The target is a putative nuclease with a TOPRIM domain, from Armatimonas; the stretch shown may be only one domain of it.

Target sequence: MNATQTRRFQDLHLRHVQGEVLSADDFAFYQTTLAELDAQELSEVRAHQGGVELRIQELEAELSRLQERGSQLREQLSQLRQAPQVHTA

Starting binder sequence: NNPFPSPAEAIDIFFSPVKKVLEELGFLPTEESVRKYIPLLKKFLNSPSLIVRILAKKYLKKAEEEEEELKAAA

Co-folded model of the target and the binder:
């Protein structure tokens, strides 16, 4: 994709996500170009032979650990609110 | 040259803000998830990156299924 086509796509993408209704010709170019970029991205993922998937798994595991810690802290806070009586004036 | 993020960059574009929001919601129930988490995932459905859109769909499906289970349990 040449520099002019890249600039056009980036402009149309920004306008599209901001809610602008694109002309039929602009939307057709946008959709076709996005499909080409998606195919290129898939080719790059396949070239990494599982490296992208492994990195995603690592980050998902990190999220799971953070969510588990959050759940544990929530439980601890709940126990503290139940155990100590709230001081009422 | 490719002006769009590499697969590694696309992964970080998604997970960095998602991690931040989930950290902020770690003490709060699903009500806060609906208000802050789901709109973020929906915004990523419009990403120019296929990886980001796939991840957004995956996490949004999980979030919406949990919301439906909570409503069904009421």
């Amino acid at each position: 994709m040449n520099a002019t086509q890249t600039r056009r796509f980036q402009d149309l993408h920004l306008r599209h996500v901001q809610g602008e209704v694109l002309s039929a010709d602009d939307f057709a170019f946008y959709q076709t170009t996005l499909a080409e970029l998606d195919a290129q991205e898939l080719s790059e993922v396949r070239a990494h032979q599982g490296g992208v998937e492994l990195r995603i798994q690592e980050l998902e595991a990190e999220l799971s650990r953070l969510q588990e810690r959050g759940s544990q802290l929530r439980e601890q806070l709940s126990q503290l609110r139940q155990a100590p009586q709230v001081h009422t004036a | 040259n490719n002006p769009f993020p590499s697969p590694a960059e696309a992964i970080d574009i998604f997970f960095s803000p998602v991690k931040k929001v989930l950290e902020e919601l770690g003490f709060l129930p699903t009500e806060e998830s609906v208000r802050k988490y789901i709109p973020l995932l929906k915004k990523f459905l419009n990403s120019p990156s296929l990886i980001v859109r796939i991840l957004a769909k995956k996490y949004l499906k999980k979030a919406e299924e949990e919301e439906e289970e909570l409503k069904a349990a009421a």

Every structure and every binding outcome here is computed; none has been measured.

### Isoleucine 11 to methionine

The starting binder is the first working design. Is its I11M variant worse at binding?

Yes, much worse by prediction, so the working design keeps Ile11. This residue sits on the binder's first helix, where it rests against the target's Val52, Arg55 and Ile56. With Met11 the modelling no longer settles on a trustworthy arrangement, so the new side chain's contacts are unknown. Methionine is also hydrophobic, but longer and unbranched; perhaps the compact, branched shape of isoleucine suits this spot better.

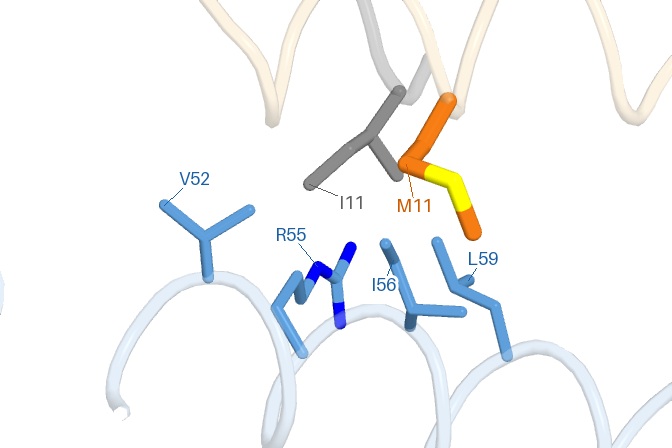
I11M laid onto the earlier design's pose, with the old side chain gray, the new one orange and the target's Val52, Arg55, Ile56 and Leu59 blue. Throughout, dashed lines are the polar contacts of just the one model drawn; the text follows the consensus of the predictions, so the two can differ.

### Lysine 19 to tryptophan

Is the working design improved by K19W?

It appears not; predicted binding worsens by a large margin, and Lys19 stays. Further along the same helix, Lys19 forms a salt bridge with the target's Glu62 and lies against its Leu63. Tryptophan offers a broad aromatic surface but no positive charge, so the salt bridge cannot form. That loss probably contributes, though the candidate has no reliable predicted pose in which to check it.

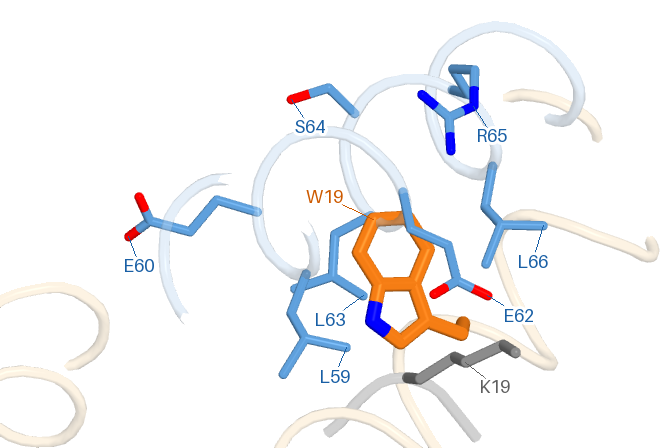
K19W laid onto the earlier design's pose, near the target's Glu60, Glu62, Leu63 and Leu66.

### Isoleucine 11 to glutamine

Is binding to the target worse or better with I11Q?

Worse, and by a lot, according to the prediction; the working design is unchanged. Ile11 touches two hydrophobic target residues, Val52 and Ile56, as well as Arg55. Glutamine puts a polar amide among them, which is likely a poor match for the hydrophobic pair. Its own contacts cannot be read, because the predicted placement is too uncertain.

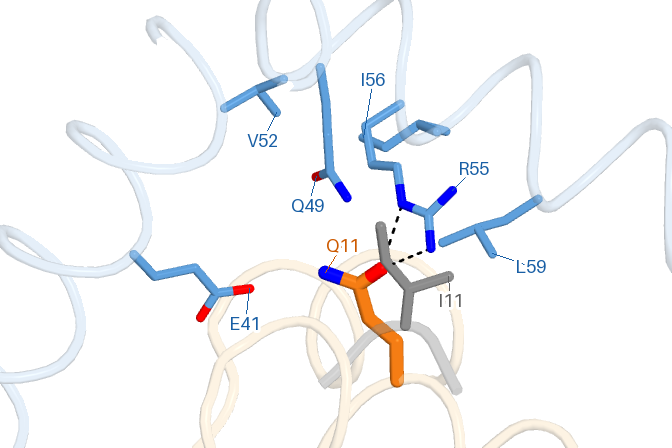
I11Q beside the target's Val52, Arg55, Ile56 and Leu59.

### Proline 48 to isoleucine

In what direction, if any, would P48I move binding to the target?

Upward, by prediction: this candidate ranks better and becomes the working design, so later candidates carry Ile48. The position lies in the loop before the binder's third helix. Pro48 touches only the target's His13, whereas Ile48 reaches both His13 and Phe9. The larger hydrophobic side chain probably gains from that added contact with an aromatic neighbour.

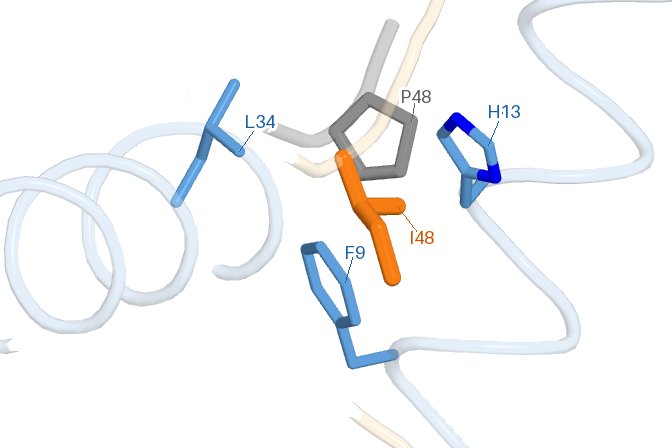
P48I beside the target's Phe9, His13 and Leu34.

### Phenylalanine 27 to leucine

Does F27L disrupt the binder's association with the target?

Yes, the model expects severe disruption, and the working design retains Phe27. This loop residue follows the first helix and sits against the target's Leu73. Leucine keeps the hydrophobic character but gives up the aromatic ring. Whether that is the cause is unclear: the predicted complex loses its definition, and one modest contact hardly accounts for so large a drop.

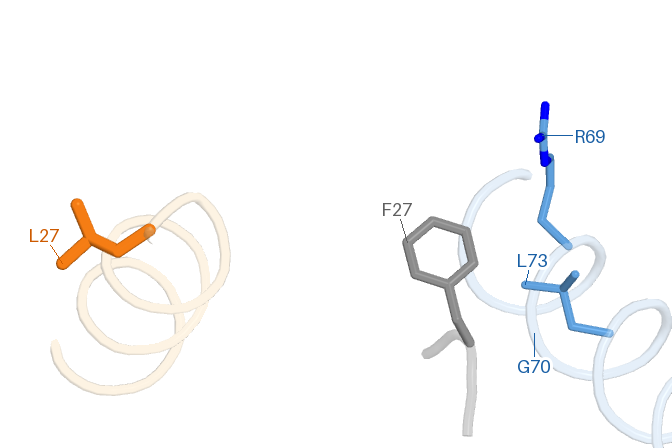
F27L laid onto the earlier design's pose, near the target's Arg69, Gly70 and Leu73.

### Isoleucine 48 to leucine

Characterise the binding outcome of I48L.

Strongly impaired binding, as predicted; Ile48 remains. In the working design it contacts the target's Phe9 and His13. Leucine has the same number of carbons and similar hydrophobicity, differing mainly in where the side chain branches. Shape may therefore matter here, but with no dependable pose for Leu48, the contacts do not explain the size of the fall.

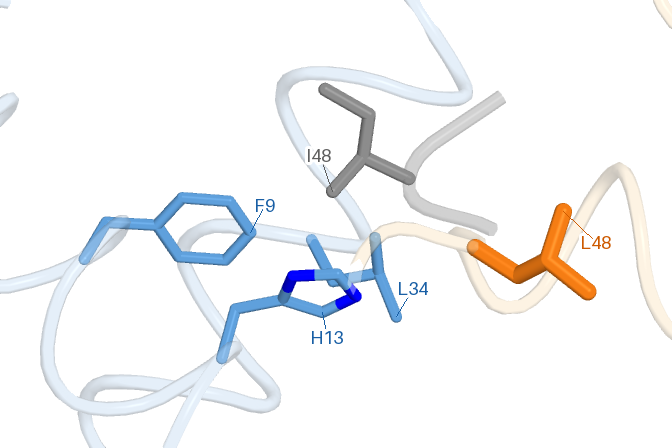
I48L laid onto the earlier design's pose, near the target's Phe9, His13 and Leu34.

### Isoleucine 48 to glutamine

Is the I48Q variant worse at binding than the working design?

Yes, far worse in the prediction, so Ile48 is kept again. Glutamine is long enough to extend towards the target, but its end is polar where isoleucine is hydrophobic. Against the ring of the target's Phe9, that is plausibly a poor trade. The modelled complex is too ill-defined to show what Gln48 touches instead.

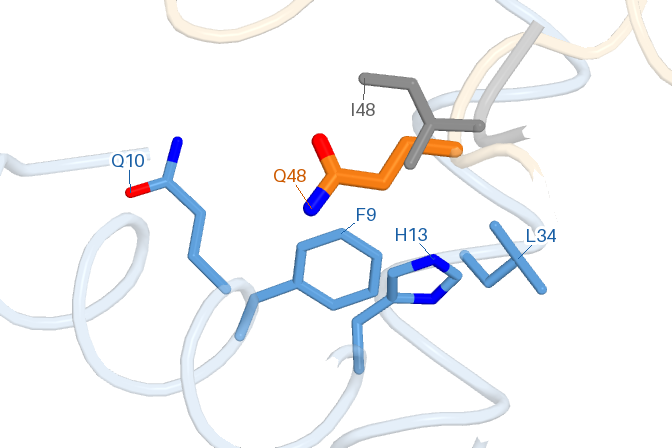
I48Q beside the target's Phe9, Gln10, His13 and Leu34.

### Phenylalanine 15 to leucine

Is the working design improved by F15L?

It appears not; predicted binding worsens greatly, and Phe15 stays. In the middle of the first helix, Phe15 spans the target's Ile56, Leu59, Glu60 and Leu63. Leu15 keeps only Leu59, presumably because the smaller side chain covers less surface. Elsewhere, the binder's Lys19 loses its contact with Leu63 and Tyr59 its hydrogen bond to Glu60. New contacts arise too, including a salt bridge from the binder's Asp12 to the target's Arg55, but they do not make up the difference.

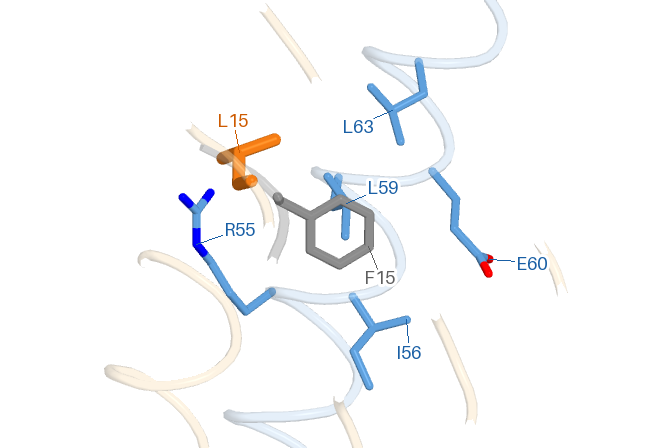
F15L beside the target's Ile56, Leu59, Glu60 and Leu63.

### Arginine 53 to methionine

Is binding to the target worse or better with R53M?

Worse, again by a wide predicted margin; the working design keeps Arg53. From the third helix, this residue forms a salt bridge with the target's Asp38 and lies along Leu34. Methionine could still offer a hydrophobic surface to Leu34, but it has no charge to pair with Asp38. Losing that pairing is a likely reason, although the candidate's pose is not resolved with any confidence.

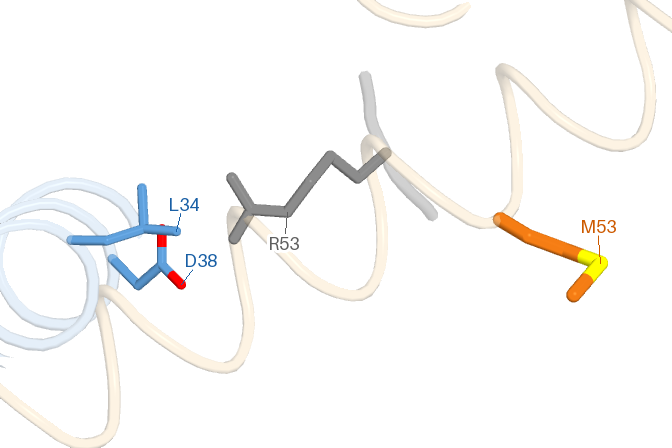
R53M laid onto the earlier design's pose, near the target's Leu34 and Asp38.

### Tyrosine 59 to phenylalanine

In what direction, if any, would Y59F move binding to the target?

Downward, and steeply, by prediction; Tyr59 remains. On the third helix, Tyr59 hydrogen-bonds to the target's Glu60 and rests against Glu60 and Leu63. Phe59 keeps both packing contacts but lacks the hydroxyl, and the hydrogen bond disappears. That loss is the clearest local difference. Contacts made by the binder's Pro7 and Phe15 also thin out, while its Asp12 gains a salt bridge with the target's Arg55.

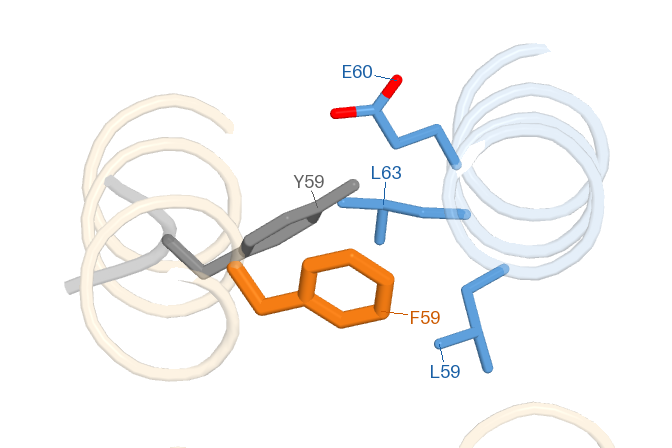
Y59F beside the target's Leu59, Glu60 and Leu63.

### Serine 49 to aspartate

Does S49D disrupt the binder's association with the target?

Yes, it is predicted to do so severely, and the working design holds on to Ser49. This loop residue hydrogen-bonds to the target's Glu41. Aspartate brings a negative charge up to a residue that is itself negative, so repulsion is a reasonable inference. No clear pose emerges to show where Asp49 would go.

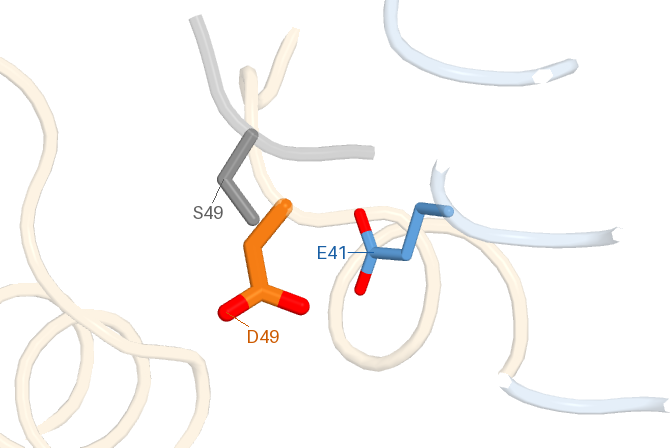
S49D beside the target's Glu41.

### Asparagine 46 to glutamine

Characterise the binding outcome of N46Q.

Badly impaired binding, in the model's estimate; Asn46 is retained. Located on the second helix, it lies against the target's Val17, while its backbone hydrogen-bonds to His13. Glutamine carries the same amide group on a longer side chain, so the extra length may be what fits poorly. The uncertain pose leaves this untested.

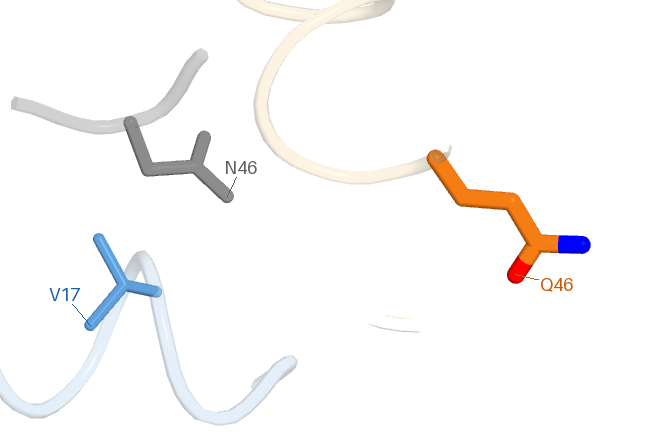
N46Q laid onto the earlier design's pose, near the target's Val17.

### Phenylalanine 27 to tyrosine

Is the F27Y variant worse at binding than the working design?

Yes, it is predicted to be worse, though not drastically, and Phe27 stays. Tyrosine preserves the aromatic ring and adds a hydroxyl. Here the complex is modelled clearly enough to compare: Phe27 rests on the target's Leu73, while Tyr27 only grazes it. The added polar group may sit less comfortably beside leucine.

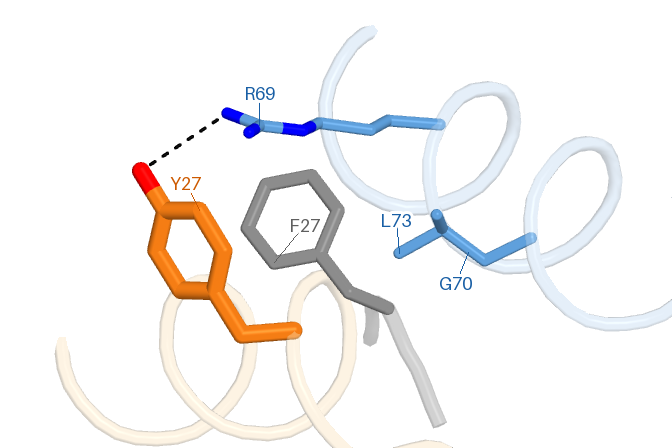
F27Y beside the target's Arg69, Gly70 and Leu73.

### Asparagine 46 to leucine

Is the working design improved by N46L?

It appears not; binding is predicted to worsen sharply, and Asn46 stays. Leucine is close to asparagine in size but has no polar group. A hydrophobic side chain might seem a natural partner for the target's Val17, yet the prediction does not favour it. Perhaps the amide is needed here, but without a credible pose the contacts cannot say why.

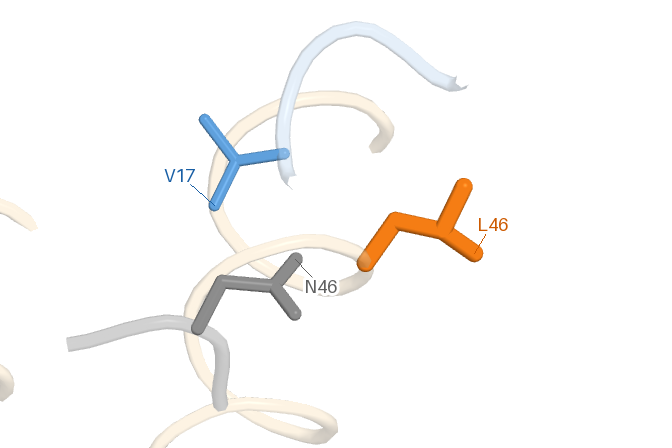
N46L laid onto the earlier design's pose, near the target's Val17.

### Leucine 50 to tyrosine

Is binding to the target worse or better with L50Y?

Worse, by a large predicted margin, so Leu50 is kept. At the start of the third helix, Leu50 touches the target's Asp38 and Leu42, and its backbone hydrogen-bonds to Glu41. Tyr50 retains all of these. What changes is the binder's placement as a whole: Pro7 loses Glu44, and Phe15 loses Ile56 and Glu60, while Lys19 gains Leu66. The bulkier tyrosine may be what forces the shift.

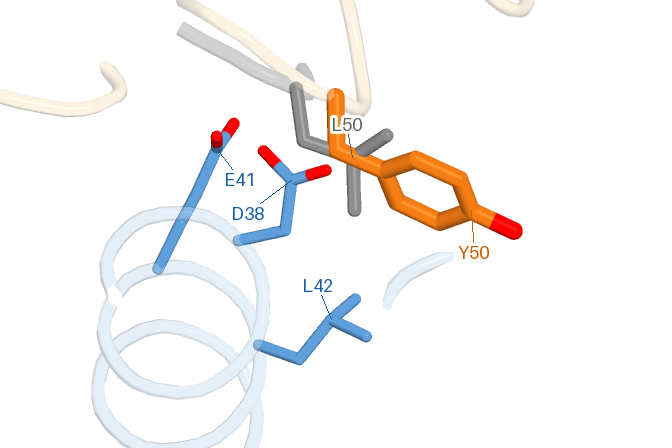
L50Y beside the target's Asp38, Glu41 and Leu42.

### Tyrosine 59 to histidine

In what direction, if any, would Y59H move binding to the target?

Upward, by prediction; this candidate becomes the working design, now carrying both Ile48 and His59. His59 keeps the hydrogen bond to the target's Glu60 and the packing against it, but gives up Leu63. Histidine is smaller than tyrosine and can carry a positive charge, which would suit a glutamate partner. That may outweigh the lost hydrophobic contact.

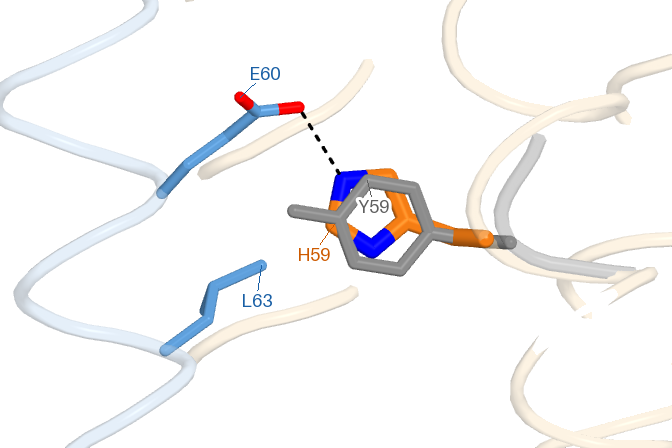
Y59H beside the target's Glu60 and Leu63.

### Phenylalanine 27 to leucine, with His59 present

Does F27L disrupt the binder's association with the target in this new setting?

Yes, binding is again predicted to be worse, and Phe27 remains. This time the pose can be read. Phe27 now scarcely meets the target's Leu73, whereas Leu27 contacts Gly70, Leu73 and Arg74. More local contact thus comes with a poorer outcome. At the binder's other end, Pro3 loses Thr6 and Phe4 loses Met1, among several exchanges, but the contacts do not settle the reason.

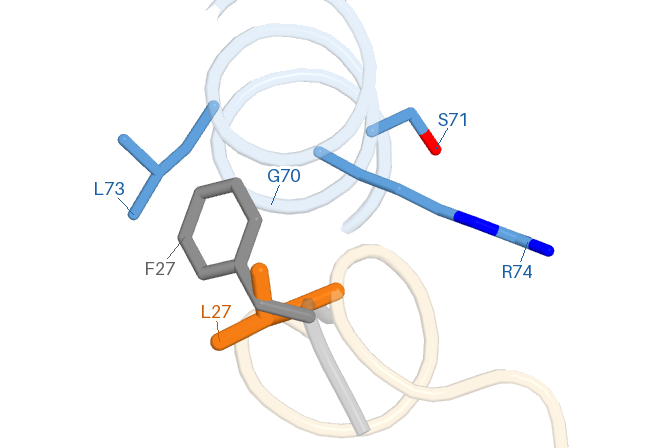
F27L, with the old binder laid onto the new pose, near the target's Gly70, Ser71, Leu73 and Arg74.

### The design that stands

The best design overall is the starting binder with P48I/Y59H. It is predicted to bind far better than the start, and its modelled interface is confident.

Final binder sequence: NNPFPSPAEAIDIFFSPVKKVLEELGFLPTEESVRKYIPLLKKFLNSISLIVRILAKKHLKKAEEEEEELKAAA

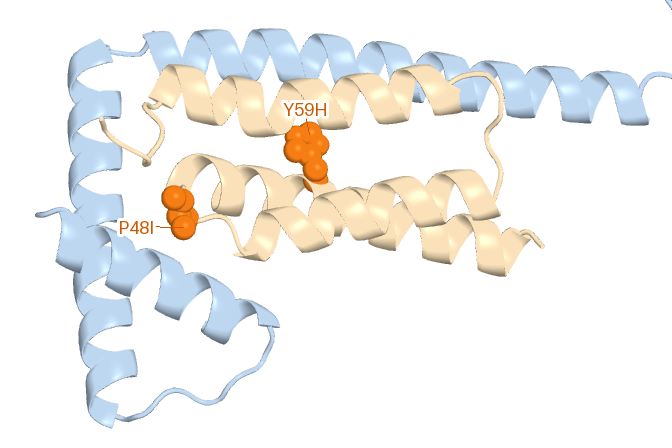
The whole final complex, with the target pale blue, the binder pale orange and the side chains that differ from the start shown as orange spheres.

### What this target wants from a binder

The predictions favor a first helix with a hydrophobic face. Ile11 should stay isoleucine, since neither methionine nor glutamine serves, and Phe15 should keep its broad aromatic surface. Pro7, Val18 and Leu22 also line this face, though no change tests them.

Charge should be matched to the target's acidic residues: Lys19 to Glu62, Arg53 to Asp38. Lys58 pairs with Glu60 but is untested. At position 59, a side chain that hydrogen-bonds to Glu60 is favored, histidine most, then tyrosine; phenylalanine, which cannot, fares badly. Near Glu41, Ser49 is preferred to a negative charge.

In the loop at position 48, isoleucine is favored over proline, leucine and glutamine, so hydrophobicity alone is not enough. Asn46 is best left alone, as neither a longer amide nor a hydrophobic replacement of similar size is tolerated. Leu50 should not be enlarged to tyrosine, even though its direct contacts would survive. Phe27 is favored over leucine and tyrosine for reasons the contacts leave open, a reminder that touching more of the target does not by itself predict better binding.